The target is a POU-specific domain-containing protein from ray-finned fishes (Actinopterygii), and the sequence used here may be only one domain of it.

Target sequence: LKILKNDLEELEQFARTFKQRRIKLGFTQGDVGLAMGKLYGNDFSQTTISRFEALNLSFKNMCKLKPLLEKWLTDAGNHHKQLH

The binder is a 74-residue helical minibinder that starts as: PPVTAEEIWQLYREFYRLKRAIASLRGIPESKIEEEIRALGAAIQKAKSEEELAAILRPFIARAKKELDELLNQ

Here is the predicted structure of the unmutated complex.
Amino acid sequence: LKILKNDLEELEQFARTFKQRRIKLGFTQGDVGLAMGKLYGNDFSQTTISRFEALNLSFKNMCKLKPLLEKWLTDAGNHHKQLH
Amino acid sequence: PPVTAEEIWQLYREFYRLKRAIASLRGIPESKIEEEIRALGAAIQKAKSEEELAAILRPFIARAKKELDELLNQ
């Protein structure tokens, strides 16, 4: 029960933060989907990214996708901070 | 049958989606829904079982559905 309560809160917080950071970094949802393919060998559609940001995926899929997007966001942030 | 994590997630995200739709129709900023989501989070933390968690979520959803219906019928 405690883990479930934390997961609900963390998923919502991350989805919101991810959207804000994605936009600030200048990536479209489609860009993220293609970049995921480069990082993990499997593209994700623009629609999947959109649904994640809107909390419109199953709990299982939200939990599976969160760590992948989190890693991408970390990598994208590091790349962005590196000069041109 | 016992309440599952997927059922609780469906309740949680349904409330979120309703509040976003309401905010959009009212023309208010998402920061206002973040406060309401946080208040729901506080209520959720008081739950002692998955059944109690669902029982907390359902009234929030029902009120949001009524509010949305009223806005759509203006």
């Amino acid at each position: 029960l405690k883990i479930l309560k934390n997961d609900l809160e963390e998923l919502e917080q991350f989805a919101r933060t991810f959207k804000q950071r994605r936009i600030k970094l200048g990536f479209t949802q489609g860009d993220v989907g293609l970049a995921m393919g480069k990082l993990y060998g499997n593209d994700f559609s623009q629609t999947t990214i959109s649904r994640f940001e809107a909390l419109n995926l199953s709990f299982k899929n939200m939990c599976k996708l969160k760590p992948l997007l989190e890693k991408w966001l970390t990598d994208a942030g590091n790349h962005h901070k590196q000069l041109h | 049958p016992p309440v599952t994590a997927e059922e609780i997630w469906q309740l949680y995200r349904e409330f979120y989606r309703l509040k976003r739709a309401i905010a959009s129709l009212r023309g208010i900023p998402e920061s206002k829904i973040e406060e309401e989501i946080r208040a729901l989070g506080a209520a959720i933390q008081k739950a002692k079982s998955e059944e109690e968690l669902a029982a907390i979520l359902r009234p929030f959803i029902a009120r949001a559905k009524k509010e949305l219906d009223e806005l759509l019928n203006q």

The site joins two stretches of the target. One runs from the N-terminal loop, L1 to K5, into a helix carrying L8, E9, L11, E12 and R16. The other runs from A54 through the loop L55 to S58 and on to F59, K60 and M62. The binder's first helix spans both stretches, while its second and third helices meet the N-terminal one. Every structure and binding outcome described here is computed rather than measured.

The first candidate carries A5I, for which the model expects binding to hold. In the binder's first helix, alanine lies against target L4 and F59, and isoleucine meets the same residues. There seems to be room for a larger nonpolar group but no reward for it, so the starting design remains the running best.

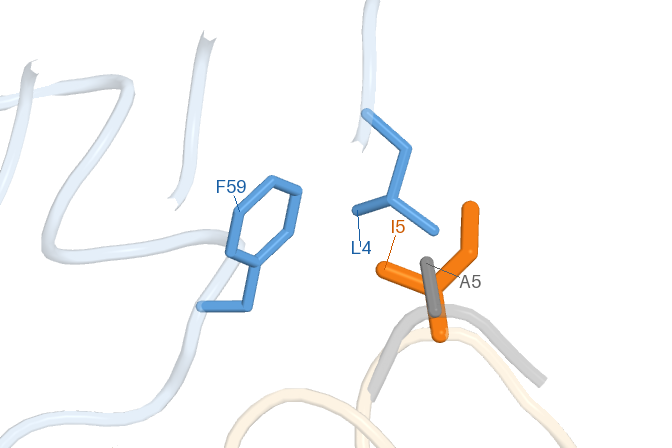
A5I beside target L4 and F59, with the old side chain in gray, the new one in orange and target residues in blue. Dashes in these pictures mark polar contacts in a single prediction; the discussion ignores those that don't recur across predictions.

The complex formed with E50M is likely no different in strength from that of the running best. Glutamate in the binder's third helix rests against target L1, and methionine reaches L4 as well. A flexible nonpolar chain suits these leucines, but the extra contact brings no evident gain, and the mutation is not kept.

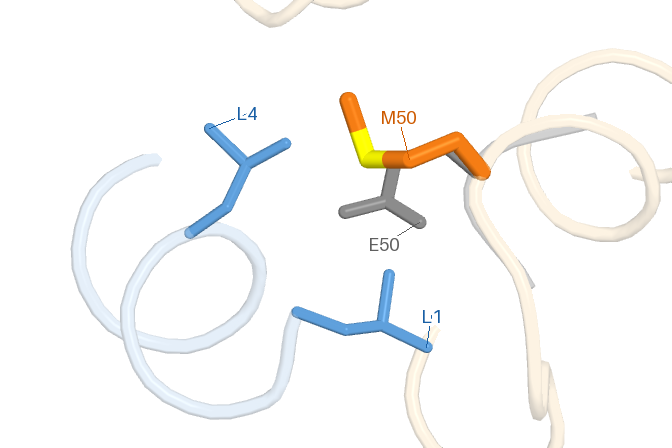
E50M with target L1 and L4.

E6D+A47P is predicted to leave the binder's hold on the target looser. Binder E6, in the first helix, lies along target S58 and F59 and hydrogen bonds to the F59 backbone. Aspartate, one carbon shorter, keeps the bond but loses the packing. Proline at binder loop position 47 preserves a backbone hydrogen bond to target K5. The lost packing is a plausible cause, though proline may also strain the loop, and both mutations are dropped.

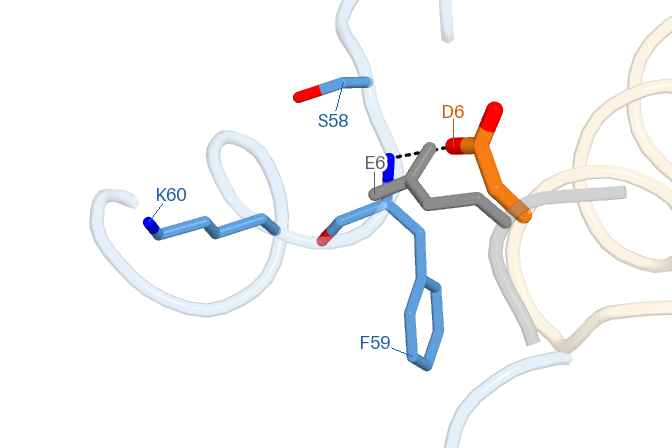
E6D with target S58, F59 and K60.

For E50A, the model expects no real change in binding. Shortening this binder side chain leaves only a glancing contact with target L1. Since methionine and alanine both match glutamate, the position appears to contribute little in the starting design, which stays in place.

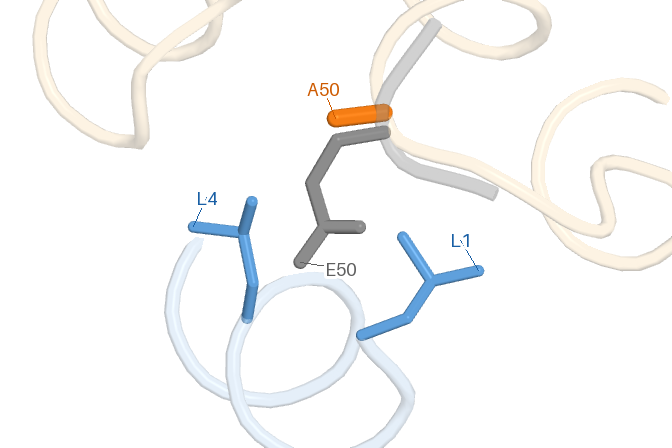
E50A with target L1 and L4.

The complex with W9Y+L53M is likely far looser than with the running best. Binder W9, in the first helix, nestles among target L8, L11, L55, S58, F59 and M62 and hydrogen bonds to the L57 backbone. Binder L53, in the third helix, only grazes the target's N-terminal loop. The model cannot place this candidate reliably, so its contacts are unknown. Tyrosine probably cannot reproduce the broad surface and bonding geometry of tryptophan, although L53M may share the blame. Neither is kept.

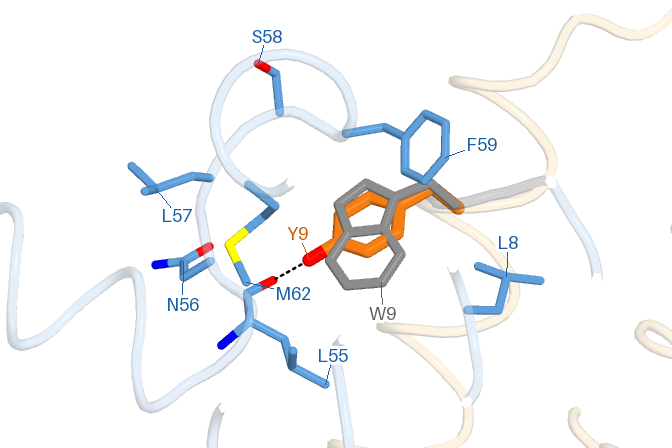
W9Y with target L8, L55 to F59, and M62.

E6Y leaves the predicted hold far looser, with no dependable placement of the binder. Glutamate offers a slim chain to target S58 and F59 and a carboxylate well suited to accepting a backbone hydrogen bond. A rigid, uncharged ring presumably cannot do both jobs in that space, so the binder retains E6.

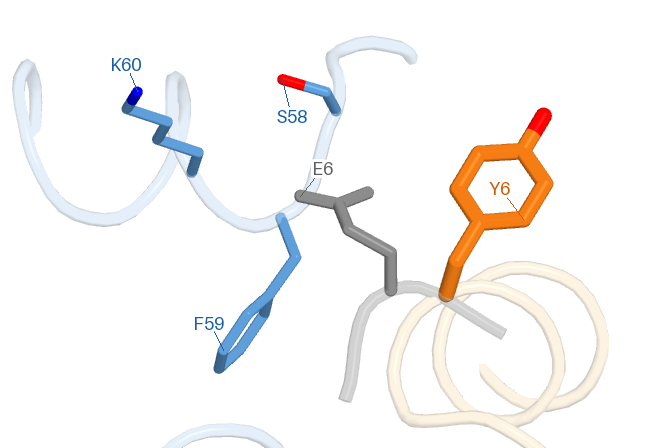
E6Y with target S58, F59 and K60.

For R13Q+I44L, the model expects binding to rise. Arginine in the binder's first helix hydrogen bonds to the backbone of target L55 and L57, touches L55, and both touches and bonds to N56. Glutamine keeps just the backbone bonds, which its neutral amide can satisfy. In the binder's second helix, isoleucine leans on target K5, whereas leucine merely brushes K5 and L8. Binder A5 and I8 also lose contact with target L4. These thinner contacts do not explain the gain, and neither mutation can be credited alone. The pair becomes the running best.

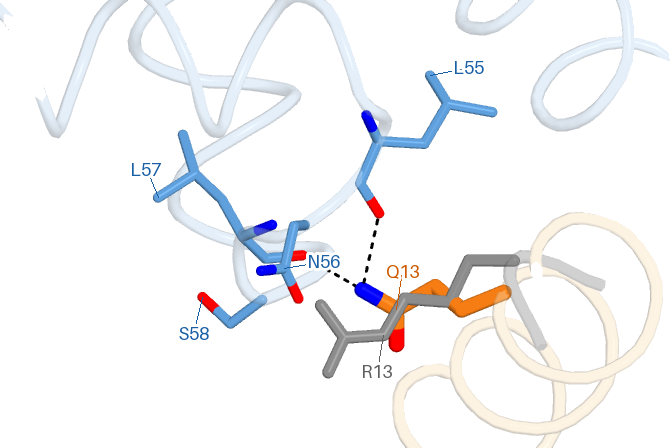
R13Q with the target loop from L55 to S58.

With A5P+L44V, the complex is likely looser than with the running best. Binder A5 now touches target K2, I3 and F59, while proline meets L4 and F59. Valine at binder position 44 loses the faint contact with target L8. Binder I8 and Y12 also let go of that leucine, and binder E6 loses a bond it has gained to the target K60 backbone. The first helix appears to sit less favorably, and the pair is discarded.

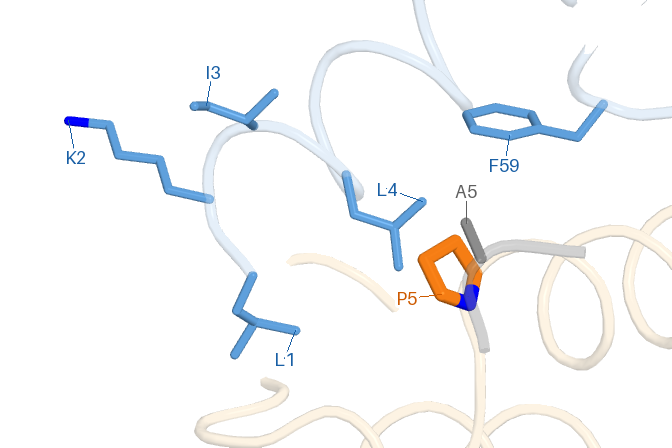
A5P with target L1 to L4 and F59.

Y16R leaves the modelled hold far looser. The tyrosine ring, on the binder's first helix, covers target L55. Arginine turns instead to target E12 and forms a salt bridge, while binder Q13 loses its bonds to the target L55 and L57 backbone. An exposed charge pair apparently cannot repay the loss of nonpolar cover and the neighboring hydrogen bonds, so Y16 stays.

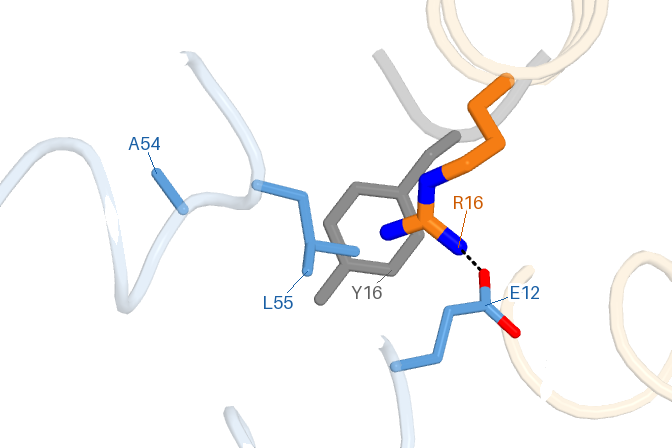
Y16R with target E12, A54 and L55.

For E6R+Y12Q, the model expects binding to fall sharply and finds no convincing arrangement of the complex. Binder E6 accepts hydrogen bonds from the backbone of target F59 and K60, a role that arginine's side chain, a donor, cannot fill. Y12Q removes a first-helix ring that lies against target L8 and E12. Either change could account for the result, and neither is carried forward.

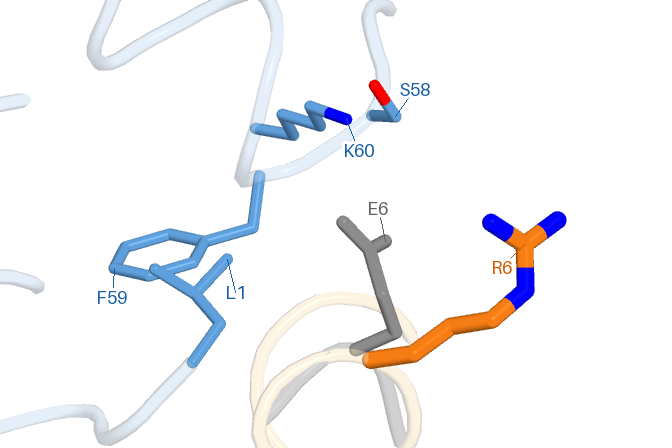
E6R, laid onto the earlier design's pose, with target L1, S58, F59 and K60.

The complex bearing A47W is likely far looser, and its geometry is uncertain. Binder A47 sits in the loop between the second and third helices and bonds to target K5 through its backbone. Tryptophan has the same backbone atoms, so its bulk may be disturbing the loop or crowding the target. It is rejected.

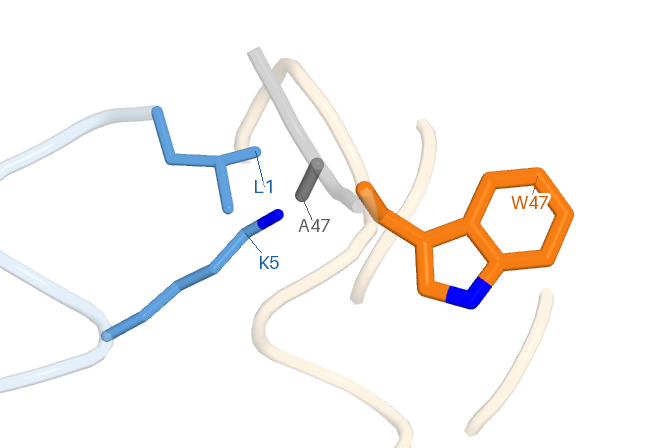
A47W with target L1 and K5.

A47G is predicted to leave the hold far looser, again without a trustworthy structure. Crowding cannot explain this case, because glycine removes the methyl group and adds flexibility. Taken with the tryptophan result, it suggests that the binder's loop needs a small side chain that still restrains its shape. Alanine remains.

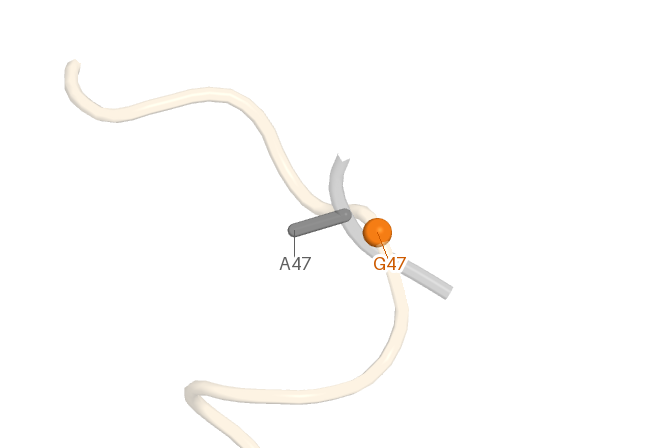
A47G, with no target residue near enough to be drawn.

For E34R, the model expects binding to rise. Glutamate in the binder's second helix lies against target R16 and forms a salt bridge with it. Arginine gives up that bridge and brings a positive charge close to another, which would ordinarily be unfavorable. The contacts do not explain the improvement, though it suggests that the bridge is dispensable. E34R joins the running best.

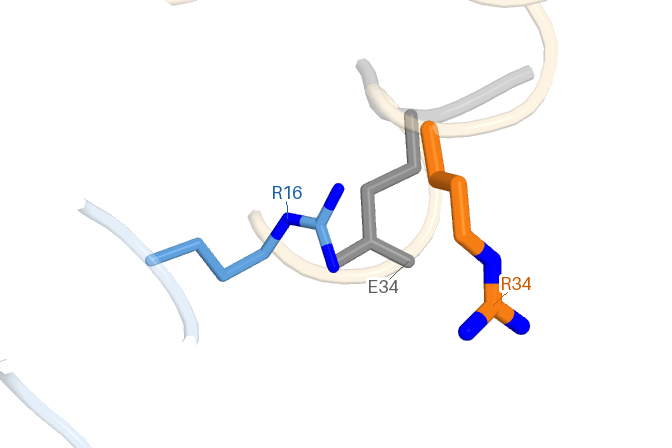
E34R with target R16.

The complex with A5G+A47G is likely far looser than with the running best, and the model cannot settle on how it fits together. Glycine at binder position 5 removes the methyl group that meets target I3 and F59, and it tends to destabilize helices. However, A47G alone has already produced a similar prediction, so little can be concluded about A5G. Both are dropped.

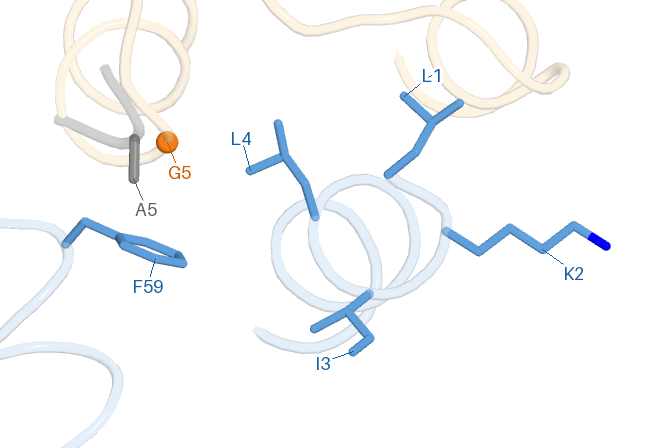
A5G with target L1 to L4 and F59.

G41F leaves the predicted hold looser. Glycine in the binder's second helix scarcely reaches target E9, whereas phenylalanine presses against L8 and E9. Meanwhile, binder Q45 stops packing against target K5. The ring adds contact but may fit awkwardly among its present neighbors, and the running best is unchanged.

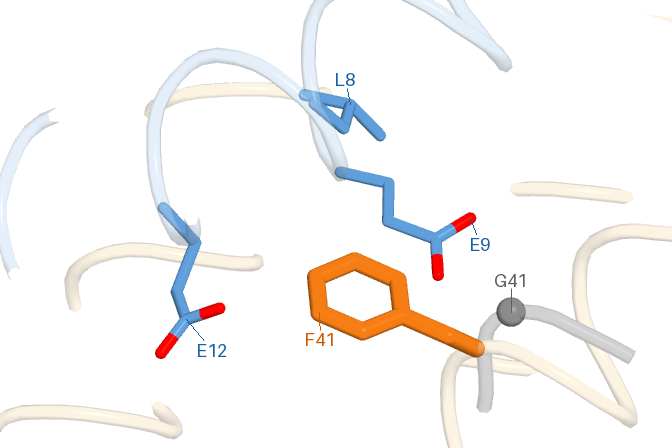
G41F with target L8, E9 and E12.

For Y12F+G41F+L53I, the model expects binding to rise. Without its hydroxyl, the ring at binder position 12 touches target L8 and L55 instead of L8 and E12, an entirely nonpolar pairing. Binder F41 now spans target L8, E9 and E12, and isoleucine at binder position 53 keeps leucine's contact with target K5. Binder A5 and E50 gain contact with target K2, while binder A47 loses its bond to K5, so that bond is apparently not essential.

Because G41F alone is unfavorable in the same background, one or both of its companions must make the difference. A plausible reading is that F12 leaves room beside target E12 for F41. All three mutations enter the running best.

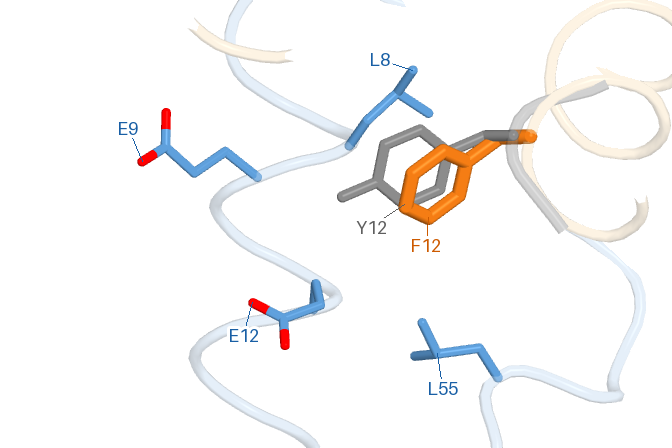
Y12F with target L8, E9, E12 and L55.

With A5E+E50K, the complex is likely looser than with the running best. Glutamate at binder position 5 trades target K2 and I3 for L4, and puts a charge beside nonpolar F59. Binder E50 by now lies against target K2 and bonds to the I3 backbone, but lysine only skims L1 and L4. Binder F12 also loses target L8. Either charge change could be unsettling the target's N-terminal loop, and neither is kept.

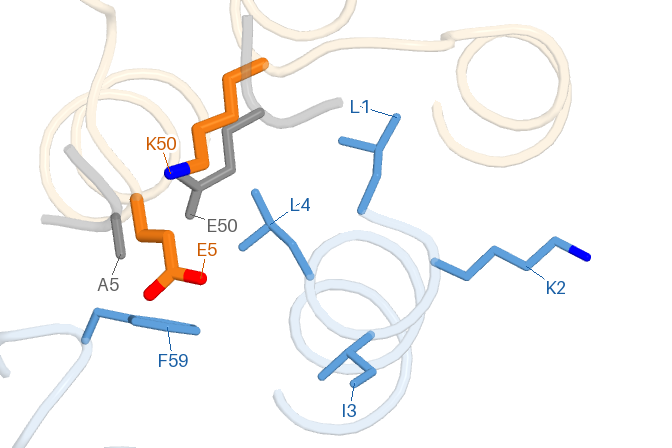
A5E+E50K with target L1 to L4 and F59.

L44K+E50Q leaves the hold looser in the prediction. Lysine at binder position 44 gains a hydrogen bond to the target K5 backbone and firmer contact with L8. Glutamine at binder position 50 keeps the bond to target I3 but packs against I3 instead of K2. Losing a negative charge and adding a positive one near the target's lysines may outweigh the new contacts, though the two effects are not separated. The pair is set aside.

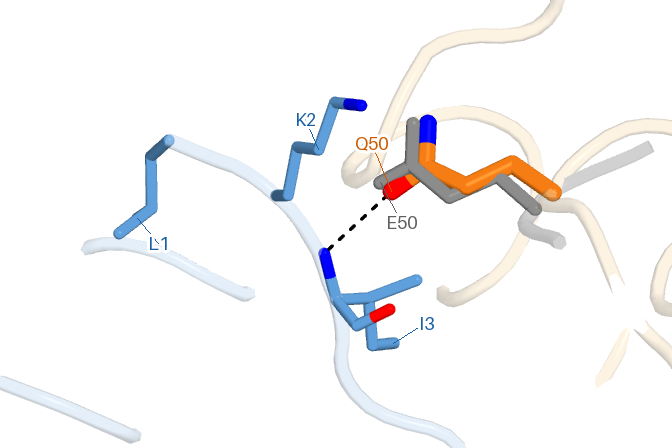
E50Q with target L1, K2 and I3.

The best design overall carries Y12F+R13Q+E34R+G41F+I44L+L53I. It is predicted to bind far better than the starting design, and its interface is modelled with confidence.

Final sequence: PPVTAEEIWQLFQEFYRLKRAIASLRGIPESKIREEIRALFAALQKAKSEEEIAAILRPFIARAKKELDELLNQ

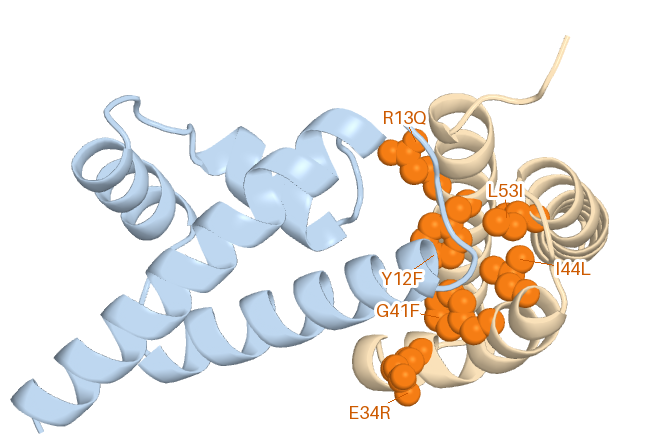
The whole final complex, with the target in pale blue, the binder in pale orange and side chains that differ from the start as orange spheres.

Against this target, the predictions favor an interface carried by the binder's first helix. Binder position 9 holds a tryptophan in the nonpolar patch formed by target L8, L11, L55, F59 and M62, with aromatic rings at binder positions 12 and 16 covering L8 and L55. Around this core, polar side chains engage the target's backbone: glutamate at binder position 6 for F59 and K60, and glutamine at 13 for L55 and L57. Phenylalanine at binder position 41 is favored in company with F12 and I53, but not alone.

At the edges, the predictions favor a nonpolar residue at binder position 5, alanine at 47 and, for reasons the contacts leave open, arginine at 34. Binder position 50 is tolerant in the starting design, but glutamate is the safer choice once it meets target K2 and I3. The changes to avoid are replacing W9 or E6, exchanging the ring at 16 for arginine, putting glycine or a bulky residue at 47, and probably adding positive charge near the target's N-terminal lysines. A new salt bridge or an extra contact does not by itself make a better predicted binder.